The starting design is a 65-residue minibinder set against a DUF5753 domain-containing protein from Actinomadura.

Starting design: SPAERAKPYLFGPYSGVYSVLYGEALLDVLGIDPEDYESPSEVRREALRILREAHREVVEERRRR

Target: MTRRTDKKKAYWDKGDSLLAWTVIDEAVLARPVGGAEVMRKQLEHLLELATLSHVSLRVVPFSSGEHMGLDGSMQIFGLEDRDVAYSGALNGGRLIETPGEVRELSITSDRIGVKAASEEAAREIVEQYLERYT

The two are predicted to dock like this:
Amino acid sequence: MTRRTDKKKAYWDKGDSLLAWTVIDEAVLARPVGGAEVMRKQLEHLLELATLSHVSLRVVPFSSGEHMGLDGSMQIFGLEDRDVAYSGALNGGRLIETPGEVRELSITSDRIGVKAASEEAAREIVEQYLERYT
Amino acid sequence: SPAERAKPYLFGPYSGVYSVLYGEALLDVLGIDPEDYESPSEVRREALRILREAHREVVEERRRR
Repeated sequence: MTRRTDKKKAYWDKGDSLLAWTVIDEAVLARPVGGAEVMRKQLEHLLELATLSHVSLRVVPFSSGEHMGLDGSMQIFGLEDRDVAYSGALNGGRLIETPGEVRELSITSDRIGVKAASEEAAREIVEQYLERYT
Repeated sequence: SPAERAKPYLFGPYSGVYSVLYGEALLDVLGIDPEDYESPSEVRREALRILREAHREVVEERRRR
């Protein structure tokens, strides 16, 4: 274990304060934005992140039917005193610091997550697409 | 730079991506080394500074183009 890892434990409680949770629409995987090599690198990175014990990767499969799709990306960043969110779009985005609005986005995230496959199924789906781009 | 590392999460070509990051995962995305700071509070304030800078840079780039 490196010195950097030991110092992280000194600043942060081990494991309990670390979480990354990501939900991806299957359509994102099926559309090779940037071409096959770019997609391969991105999917390999996602699978690496998914191996971490406090990281969750889920996928909303096409078999879920219609859902309230996200027209861009949405990220929630957990900070000590409050969360912030970013709603991404091609023409620009919006950094959202208003607590009420961040809570509404968190609720939206939960609703999308209800339609997501299990983490195991998600990894299998990602691996199937990765194979197609390799 | 830290702001360049954060930009994909602000503009993502990843339409249809939803994520929540905090703790170690957030620090990894932002390129923050907690050993460079005196307290967790300082690390979190730096994270917010980087996110604001990345957002401002993207907005300014769009206005100039």

The binder's strand, Val17 to Leu21, lies between two target strands and hydrogen-bonds to both backbones. Its third helix runs across target Phe77, Leu79, Tyr86 and Leu95. Every structure and binding outcome here is computed, not measured. Each candidate adds mutations to the template, the best design so far.

The V20K, S41Y candidate is predicted to bind about as tightly as the template. Binder Lys20 keeps valine's contacts with target Trp21 and Ile76, adding a hydrogen bond to Ser106 and a salt bridge to Asp110. Binder position 41 has no steady contact either way. The new bonds bring no evident benefit, and the template stays.

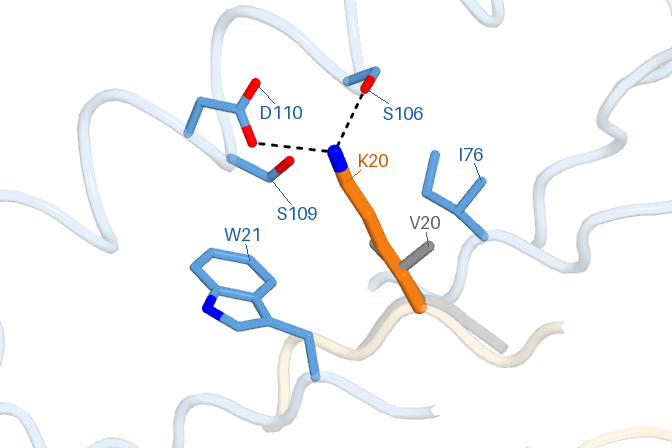
V20K near target Trp21, Ser106 and Asp110, with the old side chain gray, the new one orange and target residues blue. Here and below, any dashes link polar atoms that lie close in one sampled model; the text counts only contacts that most of the models share.

The L21V, L48A candidate's predicted grip is looser than before. In the template, Leu21 rests against target Ala20 and Phe77, and Leu48 against target Leu79 and Val84. Shorter side chains probably cover these hydrophobic patches less well, though the candidate cannot be placed reliably enough to check.

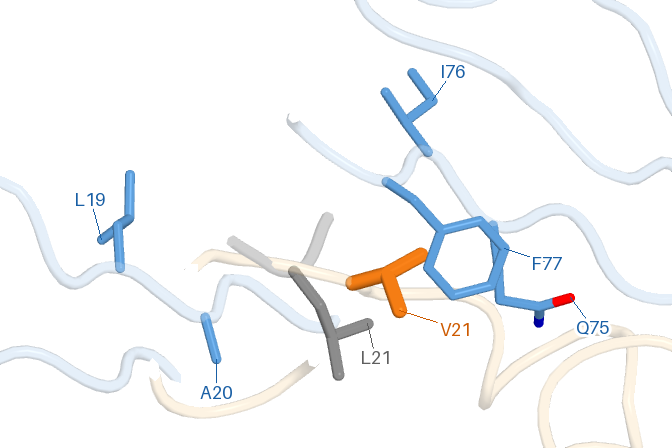
L21V laid onto the template's pose, near target Ala20 and Phe77.

I read S15D with L21N as a loss for predicted binding. Binder Ser15 originally touches target Gly72, while binder Leu21 meets target Phe77. The new pose is uncertain. A polar amide plausibly suits that aromatic surface poorly, but the added charge at 15 may also matter.

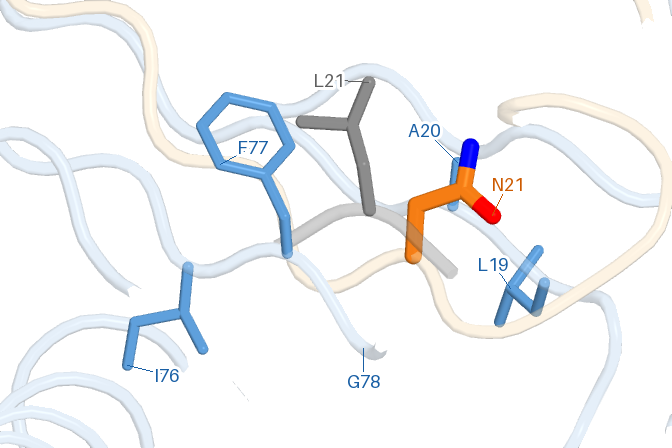
L21N beside target Ala20, Ile76 and Phe77.

With S39R and V43T in place, the binder is expected to underperform the template. Its Ser39 only grazes target Tyr11, and its Val43 has no lasting contact. No dependable pose emerges, and the old contacts do not explain the loss.

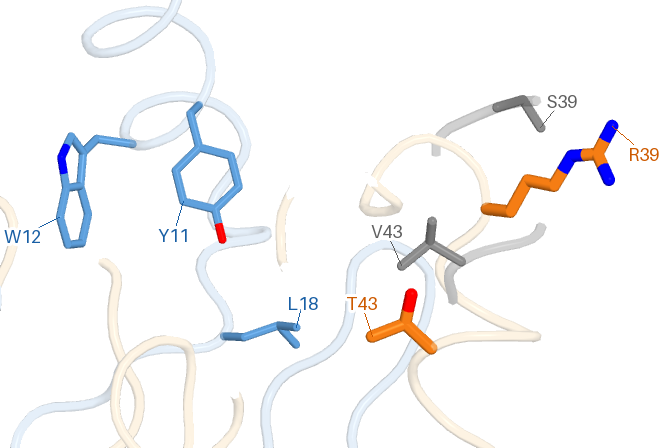
V43T and S39R near target Tyr11, Trp12 and Leu18.

The V20R, E35D candidate is predicted to bind far more tightly and becomes the template. Binder Arg20 still lies against target Trp21 and Ile76, while reaching the Asp110 carboxylate and the Ser106 backbone. Binder Asp35 keeps glutamate's contacts and adds a salt bridge to target Arg4. Lysine at 20 also reaches Asp110, so that charge pair alone seems insufficient. Arginine's broader hydrogen-bonding group, the bridge at 35, or both may be responsible.

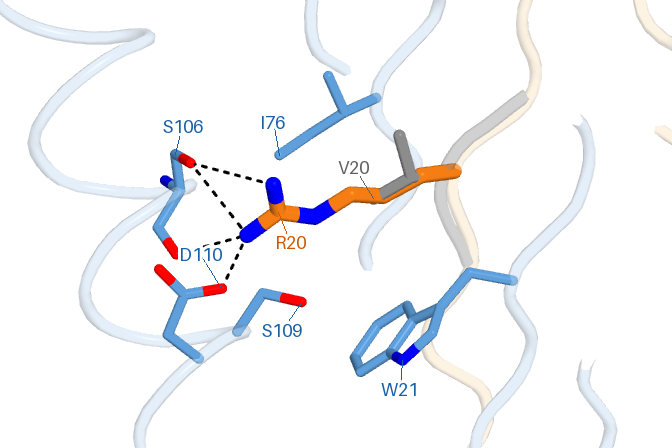
V20R among target Trp21, Ile76, Ser106 and Asp110.

For S19Q with Y22S, the modelled grip is tighter than before, and both mutations carry forward. Binder Gln19 keeps serine's hydrogen bond to target Gln75 and adds one to Thr22, apparently spanning the two flanking strands. Binder Ser22 gives up tyrosine's packing against target Leu19 but holds the backbone bond. Binder Pro13 and Tyr14 also settle against target Leu90, so the gain has several possible sources.

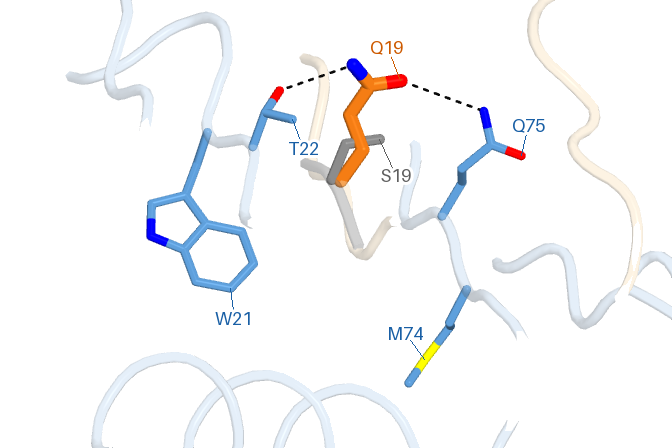
S19Q with target Thr22, Met74 and Gln75.

As I see it, F11R, R20F and L51A together are a large loss for predicted binding. No trustworthy pose results. Phenylalanine at 20 cannot reproduce arginine's polar bonds to target Ser106 and Asp110, and alanine at 51 probably falls short of target Phe77. Replacing binder Phe11 may also disturb its backbone bonds to target Ser73 and Gln75.

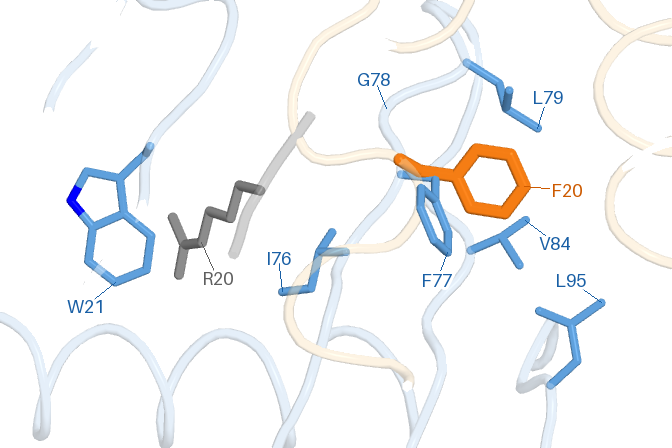
R20F laid onto the template's pose, near target Trp21 and Ile76.

Carrying Y9L, Q19Y and E38L, the binder is predicted to fall far short of the template. Binder Tyr19 lies against target Thr22, Gln75 and Phe77 but lacks glutamine's side-chain hydrogen bonds. Binder position 9 trades a backbone bond to target Gln75 for contact with Phe77, and position 38 stays uninvolved. Extra packing seems a poor substitute for these polar links.

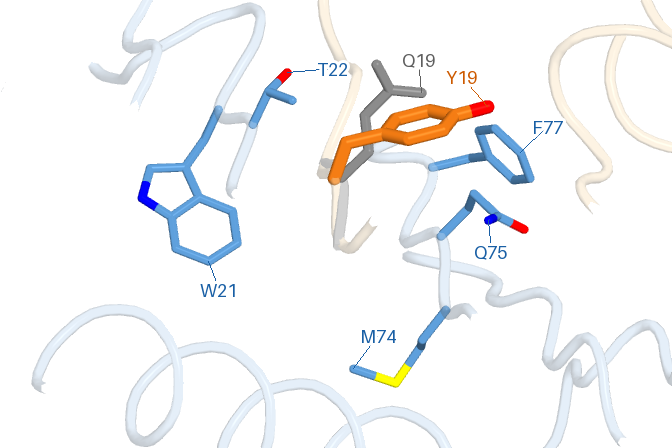
Q19Y beside target Thr22, Gln75 and Phe77.

The S22Y, R44V, R52E candidate is computed to bind far less tightly than the template. Its placement is unresolved. Tyrosine at 22 is tolerated in earlier templates, which points toward the arginines. Binder Arg44 pairs with target Glu80 and Asp81, and binder Arg52 with target Glu97. Valine removes one attraction, and glutamate could turn the other into repulsion.

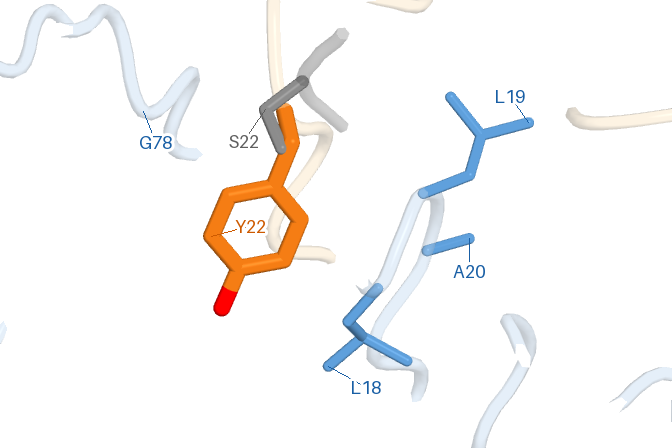
S22Y near target Leu19, Ala20 and Gly78.

The Y18F, D35G candidate has a looser predicted grip than the template. Binder Phe18 stays against target Met74, Ser109 and Ile112, exchanging Met68 for Trp21, Leu70 and Ile76. Binder Gly35 loses the salt bridge to target Arg4, and binder Pro13 leaves target Ala89 and Leu90. With the ring still well surrounded, those losses are plausible causes, although the missing hydroxyl may contribute.

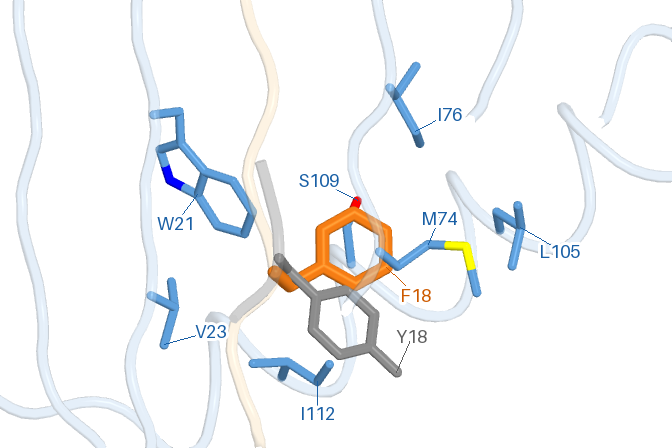
Y18F among target Trp21, Met74, Ser109 and Ile112.

I take L21Y with H55Q as a loss for modelled binding. Binder Tyr21 keeps leucine's partners, whereas binder Gln55 loses histidine's hydrogen bond to target Gly92 and its packing against Gly93. The binder's loop at Gly12 and Pro13 sheds contacts too. Histidine may fit its site better, but a cost from the bulkier residue at 21 remains possible.

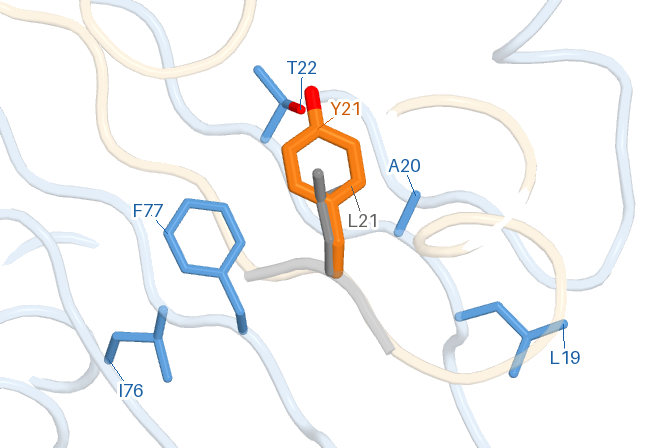
L21Y beside target Ala20, Ile76 and Phe77.

With Y14I and E38D in place, the binder is expected to match the template, which is kept. Binder Ile14 touches target Leu90 as tyrosine does and gains a backbone bond to Ser73, while binder Gly12 loses its own bond to that residue. Position 38 remains without a steady partner. The loop appears to exchange contacts of similar worth.

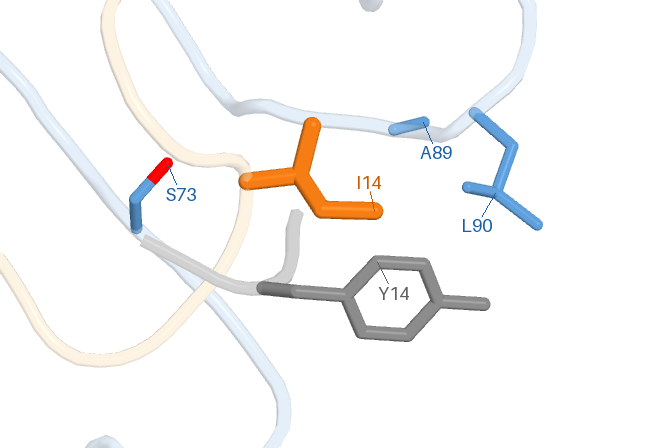
Y14I near target Ser73, Ala89 and Leu90.

The R20K, L21N candidate is predicted to bind far more weakly than the template. Binder Lys20 retains the bridge to target Asp110 but misses the Ser106 backbone. Binder Asn21 keeps its strand pairing but loses target Ala20, and the pose shifts. Both candidates containing Asn21 fare worse, suggesting a preference for a hydrophobic side chain, though neither isolates it.

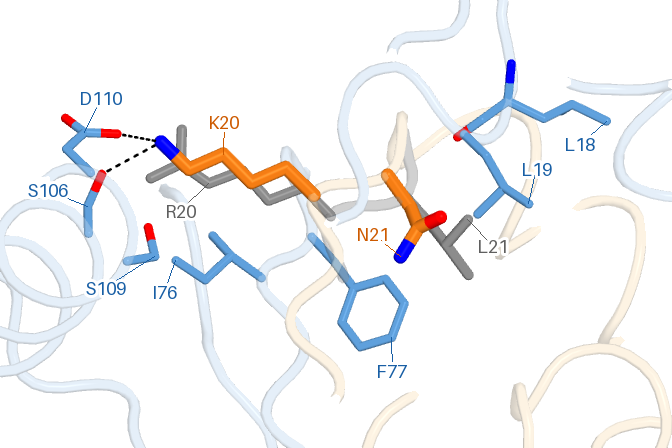
R20K and L21N with target Phe77, Ser106 and Asp110.

With E24P, P40R and V58I, the computed grip is tighter than before, and this candidate becomes the template. All three original residues barely reach the target. Now binder Pro24 nestles against target Trp12 and Leu19, binder Arg40 meets target Tyr11 and pairs with Glu80, and binder Ile58 touches target Gly92. The gain plausibly comes from filling out the interface's edges, with each mutation's share unknown.

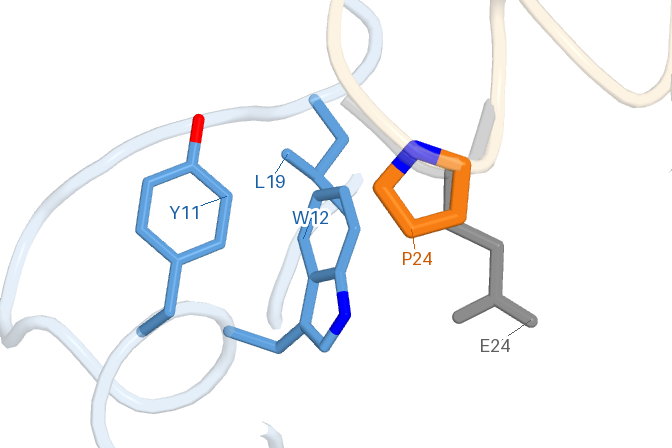
E24P beside target Tyr11, Trp12 and Leu19.

To my eye, A25M, R44E and H55D amount to a large loss for predicted binding. Binder Glu44 forfeits the bridges to target Glu80 and Asp81 and puts negative charge beside the latter. Binder Asp55 gains a hydrogen bond to target Tyr86 but loses packing along Gly93 to Leu95. Binder Met25 touches target Leu19 just as alanine does, so the acidic substitutions are the likelier causes.

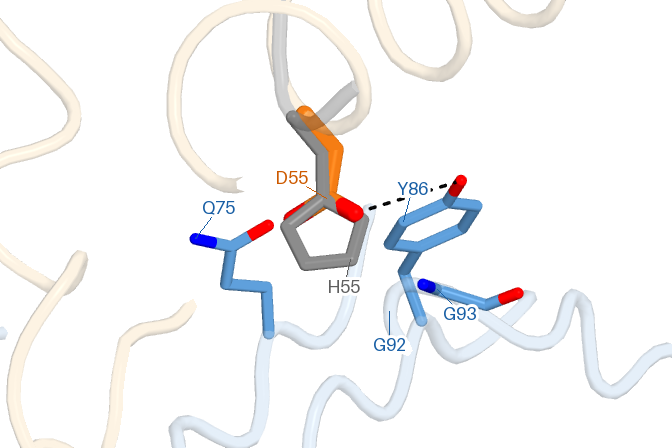
H55D near target Tyr86, Gly92 and Gly93, with the old binder laid onto the new pose.

With R44E, H55D and V59A in place, the binder is predicted to underperform the template by a wide margin. Binder Glu44 again sits near target Asp81, binder Asp55 contacts only target Leu95, and binder Ala59 loses valine's touch on target Gly92. The repeated drop implicates the shared pair, R44E and H55D, without separating them.

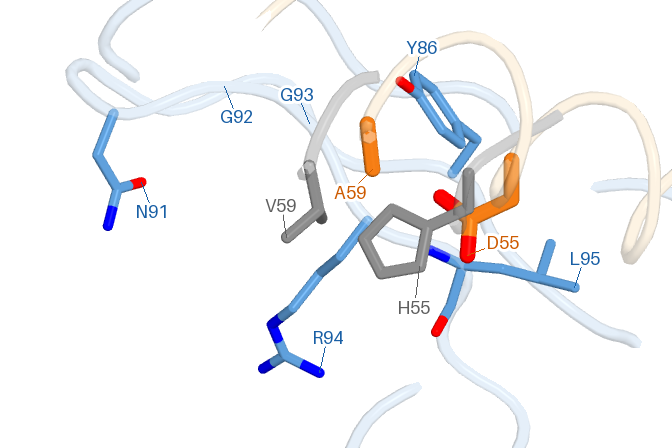
H55D and V59A near target Tyr86, Gly92 and Leu95.

The best design overall carries S19Q, V20R, Y22S, E24P, E35D, P40R and V58I. It is predicted to bind far better than the start, with a confidently modelled interface.

Final design: SPAERAKPYLFGPYSGVYQRLSGPALLDVLGIDPDDYESRSEVRREALRILREAHREIVEERRRR

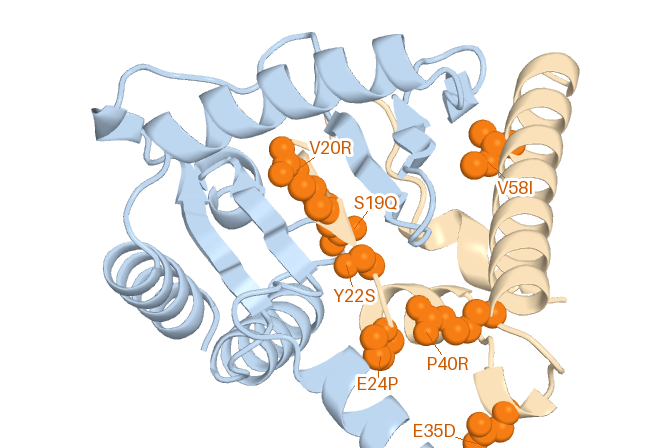
The final complex, with the target pale blue, the binder pale orange and side chains that differ from the start as orange spheres.

The predictions favor a binder strand at positions 17 to 21 that pairs with target backbone on both sides. Because mutations arrive in groups, the side-chain preferences are inferred. Along that strand they are tyrosine at 18 against target Met74 and Ile112, glutamine at 19 bonding to target Thr22 and Gln75, arginine at 20 reaching target Ser106 and Asp110, and leucine at 21 over target Ala20 and Phe77.

On the third helix, they favor arginines at 40, 44 and 52 facing target Glu80, Asp81 and Glu97, leucines at 48 and 51 over target Leu79 and Phe77, and histidine at 55 beside target Tyr86. At the edges, proline at 24 suits target Trp12 and Leu19, and aspartate at 35 may help near target Arg4. They argue against acidic residues at binder positions 44, 52 and 55, against shrinking the interface leucines or making Leu21 polar, and against trading the hydrogen bonds at 19 and 20 for aromatic bulk.